Student: What surface does this minibinder cover on its target, the small subunit of bacterial exodeoxyribonuclease 7?

The target sequence is MKFEDGLKKLENIVKTLDDGKIPLDEALNLFKEGLALTKELSKRLDEIEKKVEILIKKEDDVIEKKPFLQEE

The 77-residue starting binder is NKAIEILIKFGEVTIKLAERALELGKISKSEFDDVKDAFESAIKEAEEDADEDGLKVLKKLLKKFEKAAKLFEKILQ

Predicted structure:
Amino acid sequence: MKFEDGLKKLENIVKTLDDGKIPLDEALNLFKEGLALTKELSKRLDEIEKKVEILIKKEDDVIEKKPFLQEE
Amino acid sequence: NKAIEILIKFGEVTIKLAERALELGKISKSEFDDVKDAFESAIKEAEEDADEDGLKVLKKLLKKFEKAAKLFEKILQ
């Protein structure tokens, strides 16, 4: 999952929940979807950070880029 | 930082959702307090870390939200 796609989905869920006009059971389902998105976003950030650390340690003659995700 | 703003808002609407669950008797006052405190602590920490790198703040917030949300999800089973 692309980070930006997951963030956009989360933003849409937040807007729907913030309206406060949907039934509780439906809102709880949207919350569960939002939770799954936060788990995936957290995992994606950790994976990218770990890959950059491994590459830096393996390539002694090259100190290169760290992955940097745009937050917007 | 837009990502951090979206997550803070998600925490806020989740607290409101927990309050609705409390009002309807789906969770106890103690369970609501635990969920509210977990999300508010995460939000307050993100706001206090204004000088830190946005990626670092985002990772902390996501981790704390995952923990708080797991608590809420377990309560709702």

Tutor: It covers a leucine-rich, largely helical face bordered by charged side chains, using its first and third helices. All the structures and binding changes we discuss come from computation, not measurement.

Student: What happens with the binder substitutions N1S, E66N and K70D?

Tutor: They are predicted to improve binding. In helix 3, Asn66 keeps the old contact with target Lys39 and adds a hydrogen bond to target Thr38. Asp70 forms a salt bridge with target Lys39, which the like-charged lysine only grazes. Ser1, in a loop, has no steady contact. The credit can't be divided, and all three carry forward in the best design so far.

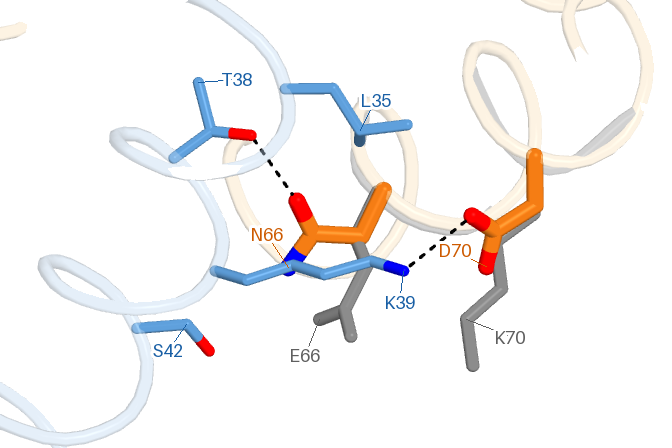
E66N and K70D are shown with old side chains gray, new ones orange, and target Leu35, Thr38, Lys39 and Ser42 blue. Each close-up shows one of several predicted models, with close polar atoms joined by dashes; a bond that most other predictions lack is treated as absent in the text.

Student: What about I6T and V13A in helix 1?

Tutor: Predicted binding hardly changes, so neither is kept. Thr6 touches target Leu7, Leu10 and Glu11 as isoleucine does, while the shorter Ala13 retains target Leu17 but loses Asp18.

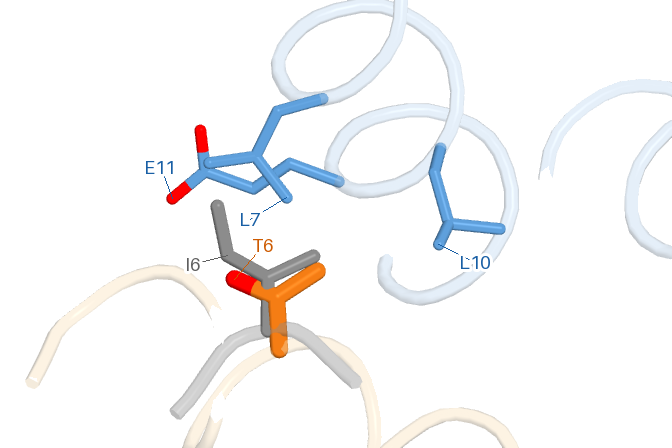
I6T is shown with target Leu7, Leu10 and Glu11.

Student: And V13T with D70N?

Tutor: This mutant is about level by the score and isn't adopted. Threonine, shaped like valine, still rests against target Leu17 and Asp18. Asn70 replaces the salt bridge to target Lys39 with a hydrogen bond, which may serve similarly.

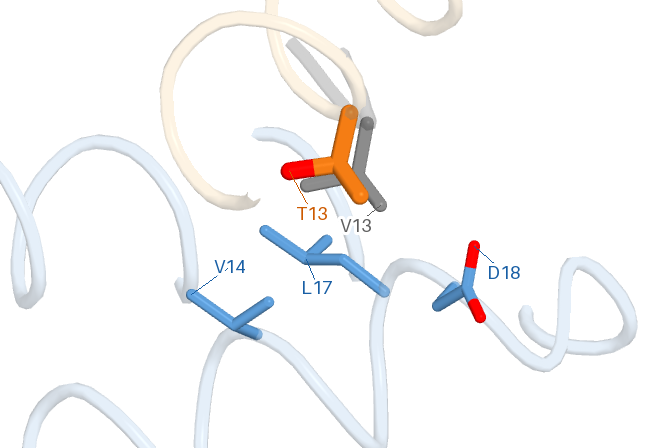
V13T appears beside target Val14, Leu17 and Asp18.

Student: How do F10Y, V13P and F72W fare?

Tutor: They bring a large predicted loss, and the binder can't be placed reliably. In the best design so far, binder Phe10 lies among target Leu10, Val14, Phe31, Gly34 and Thr38, and Phe72 in helix 3 meets target Leu28 and Phe31. Proline may disrupt helix 1, since it lacks the backbone hydrogen a helix uses, but this mutant doesn't isolate it.

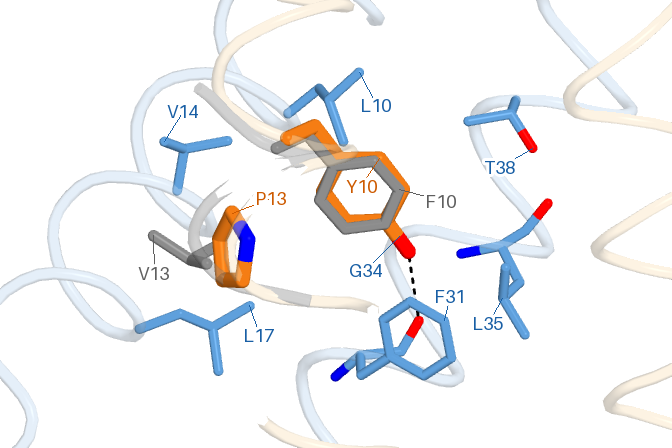
F10Y and V13P are drawn with target residues including Leu10, Val14, Leu17 and Phe31.

Student: What do L17A, K59V and L62K do?

Tutor: The calculation strongly disfavors them and yields no trustworthy arrangement. Before the change, binder Leu17, in helix 1, covers target Leu24, Ala27, Leu28 and Phe31. In helix 3, Lys59 pairs with target Asp46 and Glu49, and binder Leu62 sits against target Thr38, Leu41, Ser42 and Leu45. Lost packing, lost salt bridges and a buried charge could each contribute.

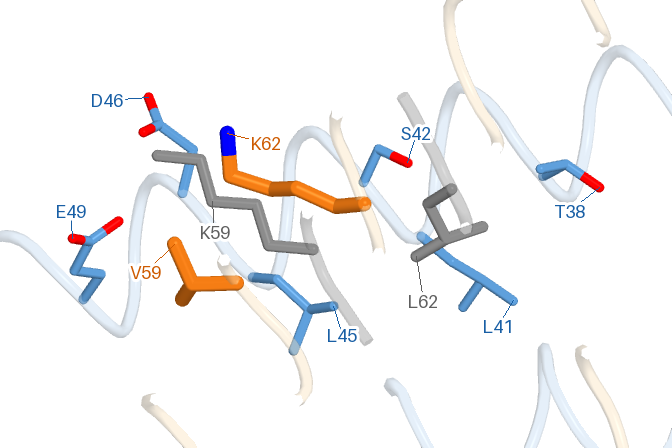
L62K and K59V are shown with target Thr38, Leu41, Ser42, Leu45, Asp46 and Glu49.

Student: What about A69V and E73I in helix 3?

Tutor: That mutant is predicted to bind much more weakly. Ala69 fits against target Phe31 and Leu35, whereas Val69 touches target Leu35 and Lys39. Ile73 keeps the glutamate's contact with target Leu35. Binder Leu17 also loses target Leu24 and Ala27, suggesting that added bulk disturbs the wider fit.

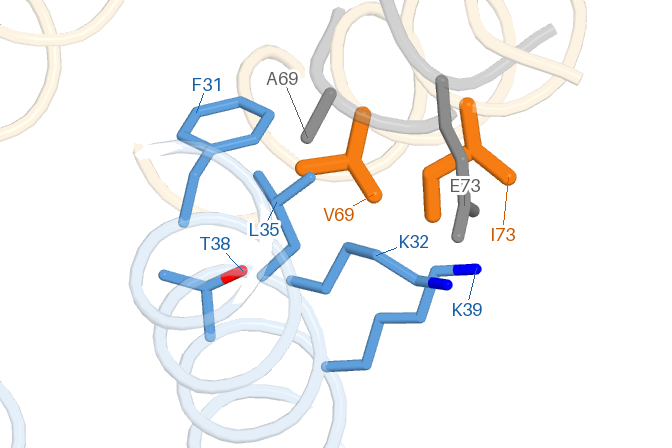
A69V and E73I appear with target Phe31, Lys32, Leu35, Thr38 and Lys39.

Student: And A69T alone?

Tutor: It is predicted to impair binding. Thr69 still meets target Phe31 and Leu35, but binder Asn66 no longer packs against target Thr38, nor binder Phe72 against target Leu28. A branched side chain probably crowds this spot. The best design so far remains the first mutant.

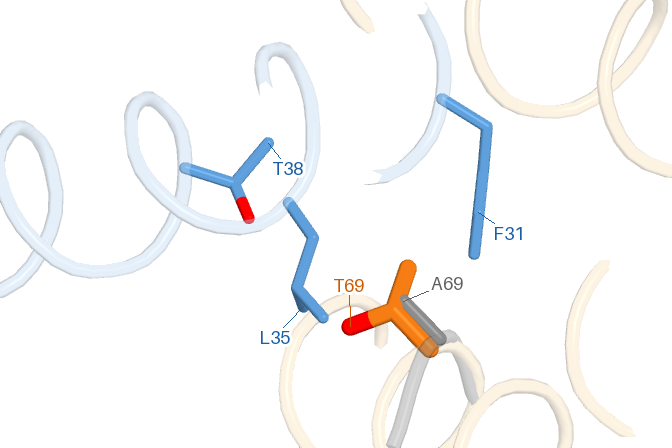
A69T is drawn beside target Phe31, Leu35 and Thr38.

Student: How does I6M with A69I turn out?

Tutor: It is far inferior by the score. Met6 gives up target Leu7 and Leu10, lying against Glu11 and Val14. Ile69 keeps target Leu35 but trades Phe31 for Thr38, while binder Leu62 and Asn66 both lose their packing against that threonine. This again suggests crowding at position 69, although the methionine may share the blame.

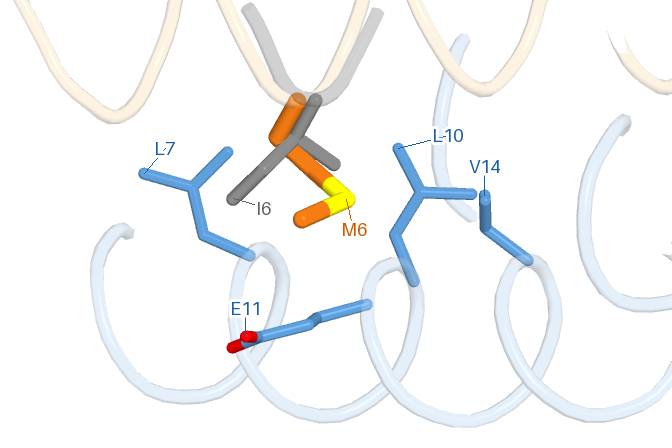
I6M is shown with target Leu7, Leu10, Glu11 and Val14.

Student: What happens with F10Y and A69T together?

Tutor: There is a predicted gain, and both carry forward. Tyr10, in helix 1, preserves the phenylalanine's packing and adds hydrogen bonds to the target backbone at Phe31 and Leu35, the residues binder Thr69 also touches. Because A69T alone is unfavorable, the gain appears to come from tyrosine, whose hydroxyl seems well placed. Its earlier companions, V13P and F72W, probably mask that benefit.

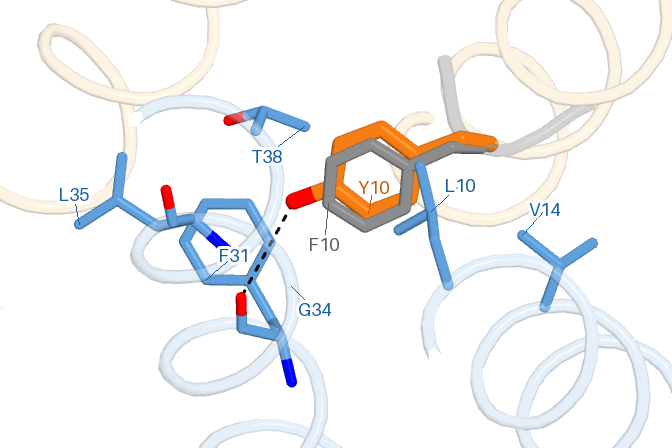
F10Y appears with target Leu10, Val14, Phe31, Gly34, Leu35 and Thr38.

Student: What does L62M do?

Tutor: It gives a predicted loss, and the binder sits differently on the target. Leucine nestles against target Thr38, Leu41, Ser42 and Leu45, whereas Met62 lies farther along that helix, at Leu45, Ile48 and Glu49. Both side chains are hydrophobic, so leucine's more compact shape may be what suits this site.

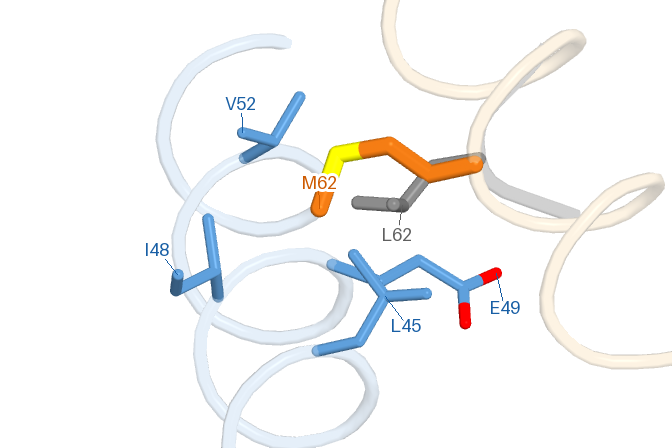
L62M is shown with target Leu45, Ile48, Glu49 and Val52, the old binder overlaid on the new pose.

Student: And Y10R with V13N?

Tutor: The pair is predicted to impair binding severely, and no dependable model of the complex emerges. Arginine removes the ring that lies among target Leu10, Val14 and Phe31 and brings a charge to a mostly nonpolar site. Asparagine puts a polar group where valine meets target Val14, Leu17 and Asp18. Losing the ring is a plausible cause, but the two effects can't be separated.

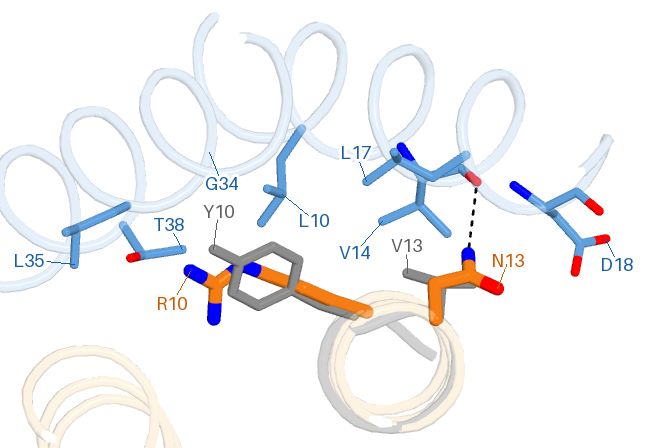
Y10R and V13N are drawn with target residues including Leu10, Val14, Leu17 and Asp18.

Student: What about T69G?

Tutor: This mutant is predicted to bind more tightly and becomes the best design so far. Glycine has only a glancing contact with target Phe31 and Leu35, which threonine presses against. Elsewhere, binder Phe72 regains target Leu28, and binder Asn66 moves its backbone hydrogen bond from target Thr38 to Lys39, though binder Val13 and Leu76 lose some packing. Removing the side chain probably relieves crowding, in keeping with the threonine, valine and isoleucine mutants.

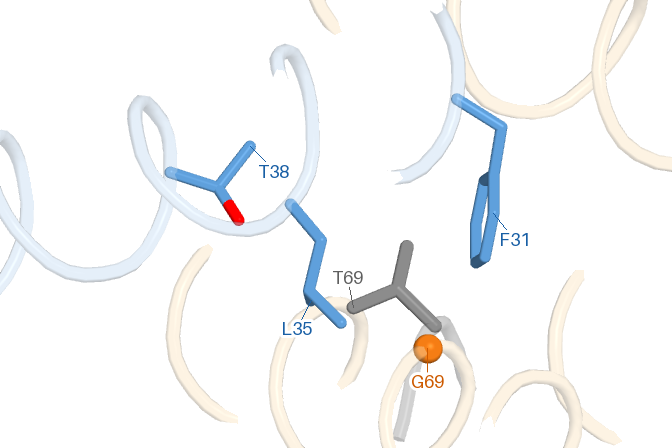
T69G appears beside target Phe31, Leu35 and Thr38.

Student: How does K2R fare?

Tutor: The calculation is essentially indifferent, so lysine stays. At the start of helix 1, either positive side chain forms a salt bridge with target Glu11.

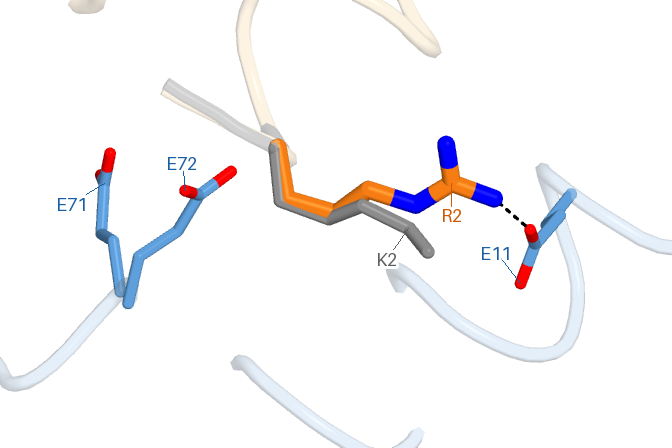
K2R is shown with target Glu11, Glu71 and Glu72.

Student: And K2R together with I6T?

Tutor: Predicted binding is about the same, and neither is adopted. Arg2 now pairs with target Glu4 as well as Glu11 and leans on Leu7. Thr6 keeps the isoleucine's contacts and adds a hydrogen bond to target Glu11, and binder Ala3 reaches target Phe3. The contacts don't explain why these additions bring no gain.

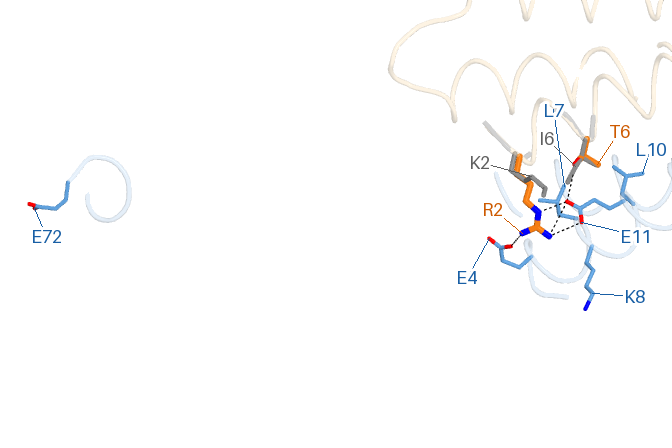
I6T and K2R are drawn with target residues including Glu4, Leu7, Leu10 and Glu11.

Student: What happens with K16R in helix 1?

Tutor: It is roughly neutral by the score and isn't kept. Lys16 has a salt bridge with target Asp18, while arginine finds no lasting partner, which suggests that this bridge contributes little.

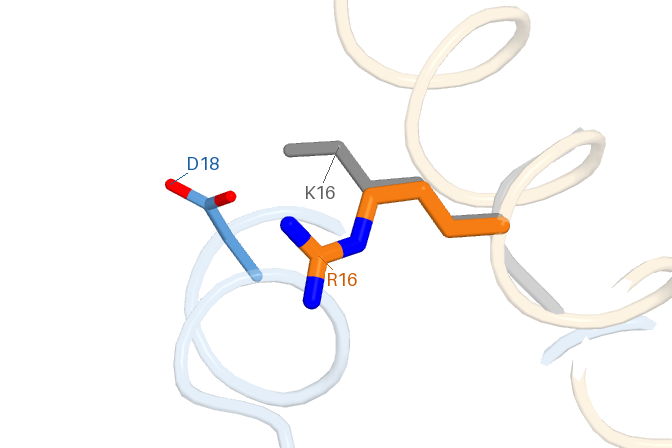
K16R appears beside target Asp18.

Student: What do A3K, I6Y and K59R do?

Tutor: They are disfavored by the calculation. Lys3, in helix 1, touches target Phe3 in addition to Leu7. Tyr6 hydrogen-bonds to target Glu11 but leaves Leu7 and Leu10. Arg59 keeps target Leu45 and Asp46 but loses the salt bridge to Glu49, while binder Lys63 gains one to target Asp46. Uncovering the two leucines, as Met6 also does, may be costly, but no substitution is isolated here.

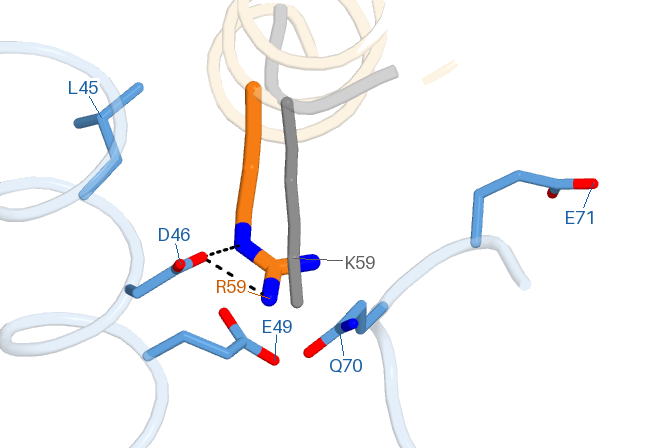
K59R is shown with target residues including Leu45, Asp46 and Glu49.

Student: What about K2R, A3L and T14S?

Tutor: There is no clear predicted gain or loss, so the best design so far stands. Arg2 again reaches target Glu4, Leu7 and Glu11. Also in helix 1, Leu3 and Ser14 keep their predecessors' contacts with target Leu7 and Phe31, respectively. In helix 3, binder Leu58 loses target Phe3 and Leu45 while binder Leu55 picks up target Glu49, so small changes may cancel.

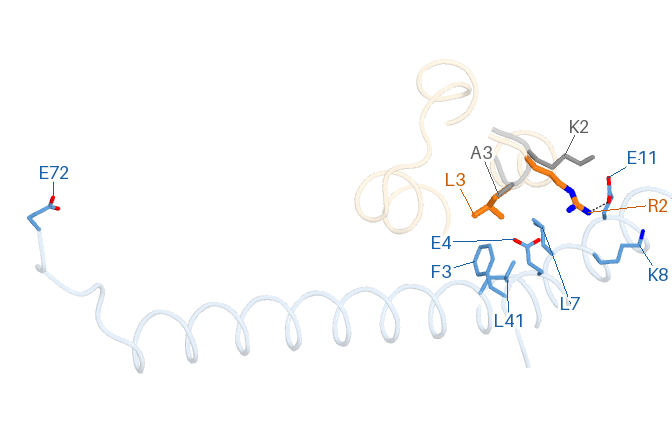
K2R and A3L are drawn with target residues including Phe3, Glu4, Leu7 and Glu11.

Student: How does R20A with D70N turn out?

Tutor: It is predicted to bind about as tightly, though in a different position, and isn't carried forward. Arg20, in helix 1, hydrogen-bonds to the backbone of target Ile22 and rests on target Leu24, whereas Ala20 meets target Leu17. Asn70 lacks the salt bridge to target Lys39 and merely brushes Ser42. The shifted fit may make up for those losses.

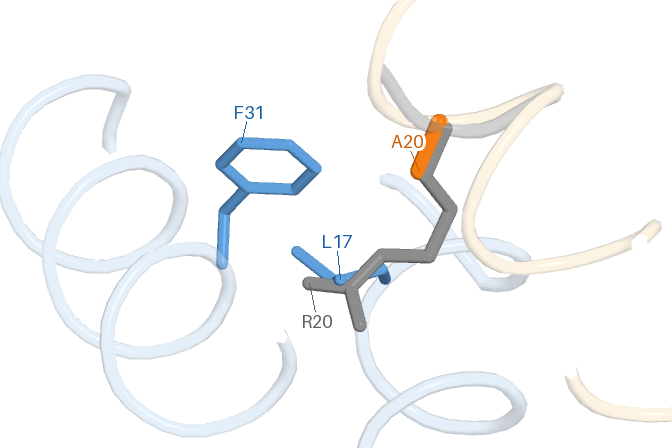
R20A appears with target Leu17 and Phe31, the old binder overlaid on the new pose.

Student: And K9R, R20K and E73W?

Tutor: This mutant is about even by the score, and none of its substitutions is kept. The binder again sits differently. In helix 1, Lys9 only skims target Val14, but Arg9 pairs with target Glu4 and Glu11 and touches Leu7. Lys20 forms a salt bridge with target Asp18 and lies against target Leu17 and Phe31. Trp73 extends from target Leu35 to Thr38 and Lys39. These contacts seem to offer an alternative fit of similar quality.

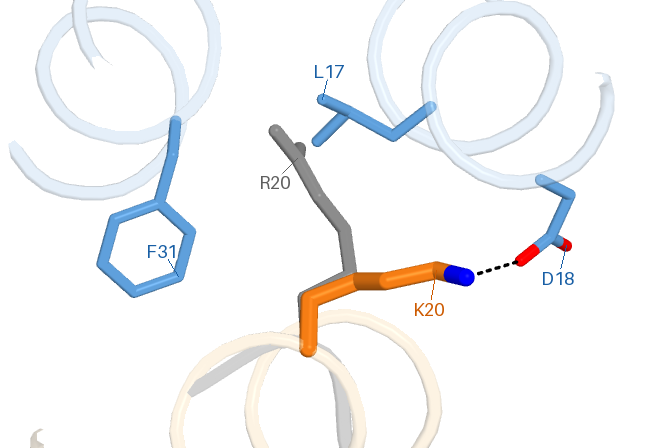
R20K is shown with target Leu17, Asp18 and Phe31, the old binder overlaid on the new pose.

Student: Which design is best overall?

Tutor: It is the one carrying N1S, F10Y, E66N, A69G and K70D. It is predicted to bind far more tightly than the start, and its interface is modelled with confidence.

Its sequence is SKAIEILIKYGEVTIKLAERALELGKISKSEFDDVKDAFESAIKEAEEDADEDGLKVLKKLLKKFNKAGDLFEKILQ

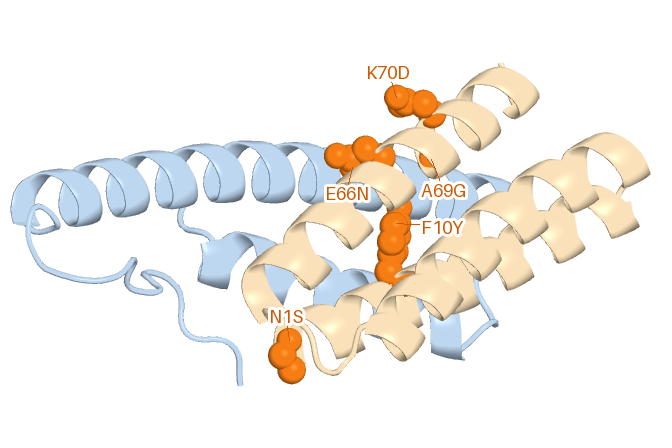
The final complex is shown with the target pale blue, the binder pale orange, and side chains that differ from the start as orange spheres.

Student: So what does this target want from a binder?

Tutor: The predictions favor a hydrophobic core with well-placed polar groups. At binder position 10 they favor tyrosine, whose ring packs among target Leu10, Val14 and Gly34 while its hydroxyl can reach the target backbone. Binder Leu17 and Phe72 cover target Leu28 and Phe31, and at position 62 leucine is preferred to methionine. Position 69, facing target Phe31 and Leu35, does best when tiny: alanine and glycine are each superior to threonine by the score.

Around that core, binder Asn66 and Asp70 complement target Thr38 and Lys39, though their predicted gain comes as part of a group and asparagine also serves at 70. Binder Lys59 pairs with target Asp46 and Glu49. Binder positions 2, 16 and 20 tolerate the changes tried, and extra salt bridges at the edge bring no clear predicted benefit.

The calculation disfavors branched side chains at 69. It also disfavors mutants that put a charge at 10 or 62, proline at 13, alanine at 17, or methionine or tyrosine at 6, although each of those comes with other substitutions.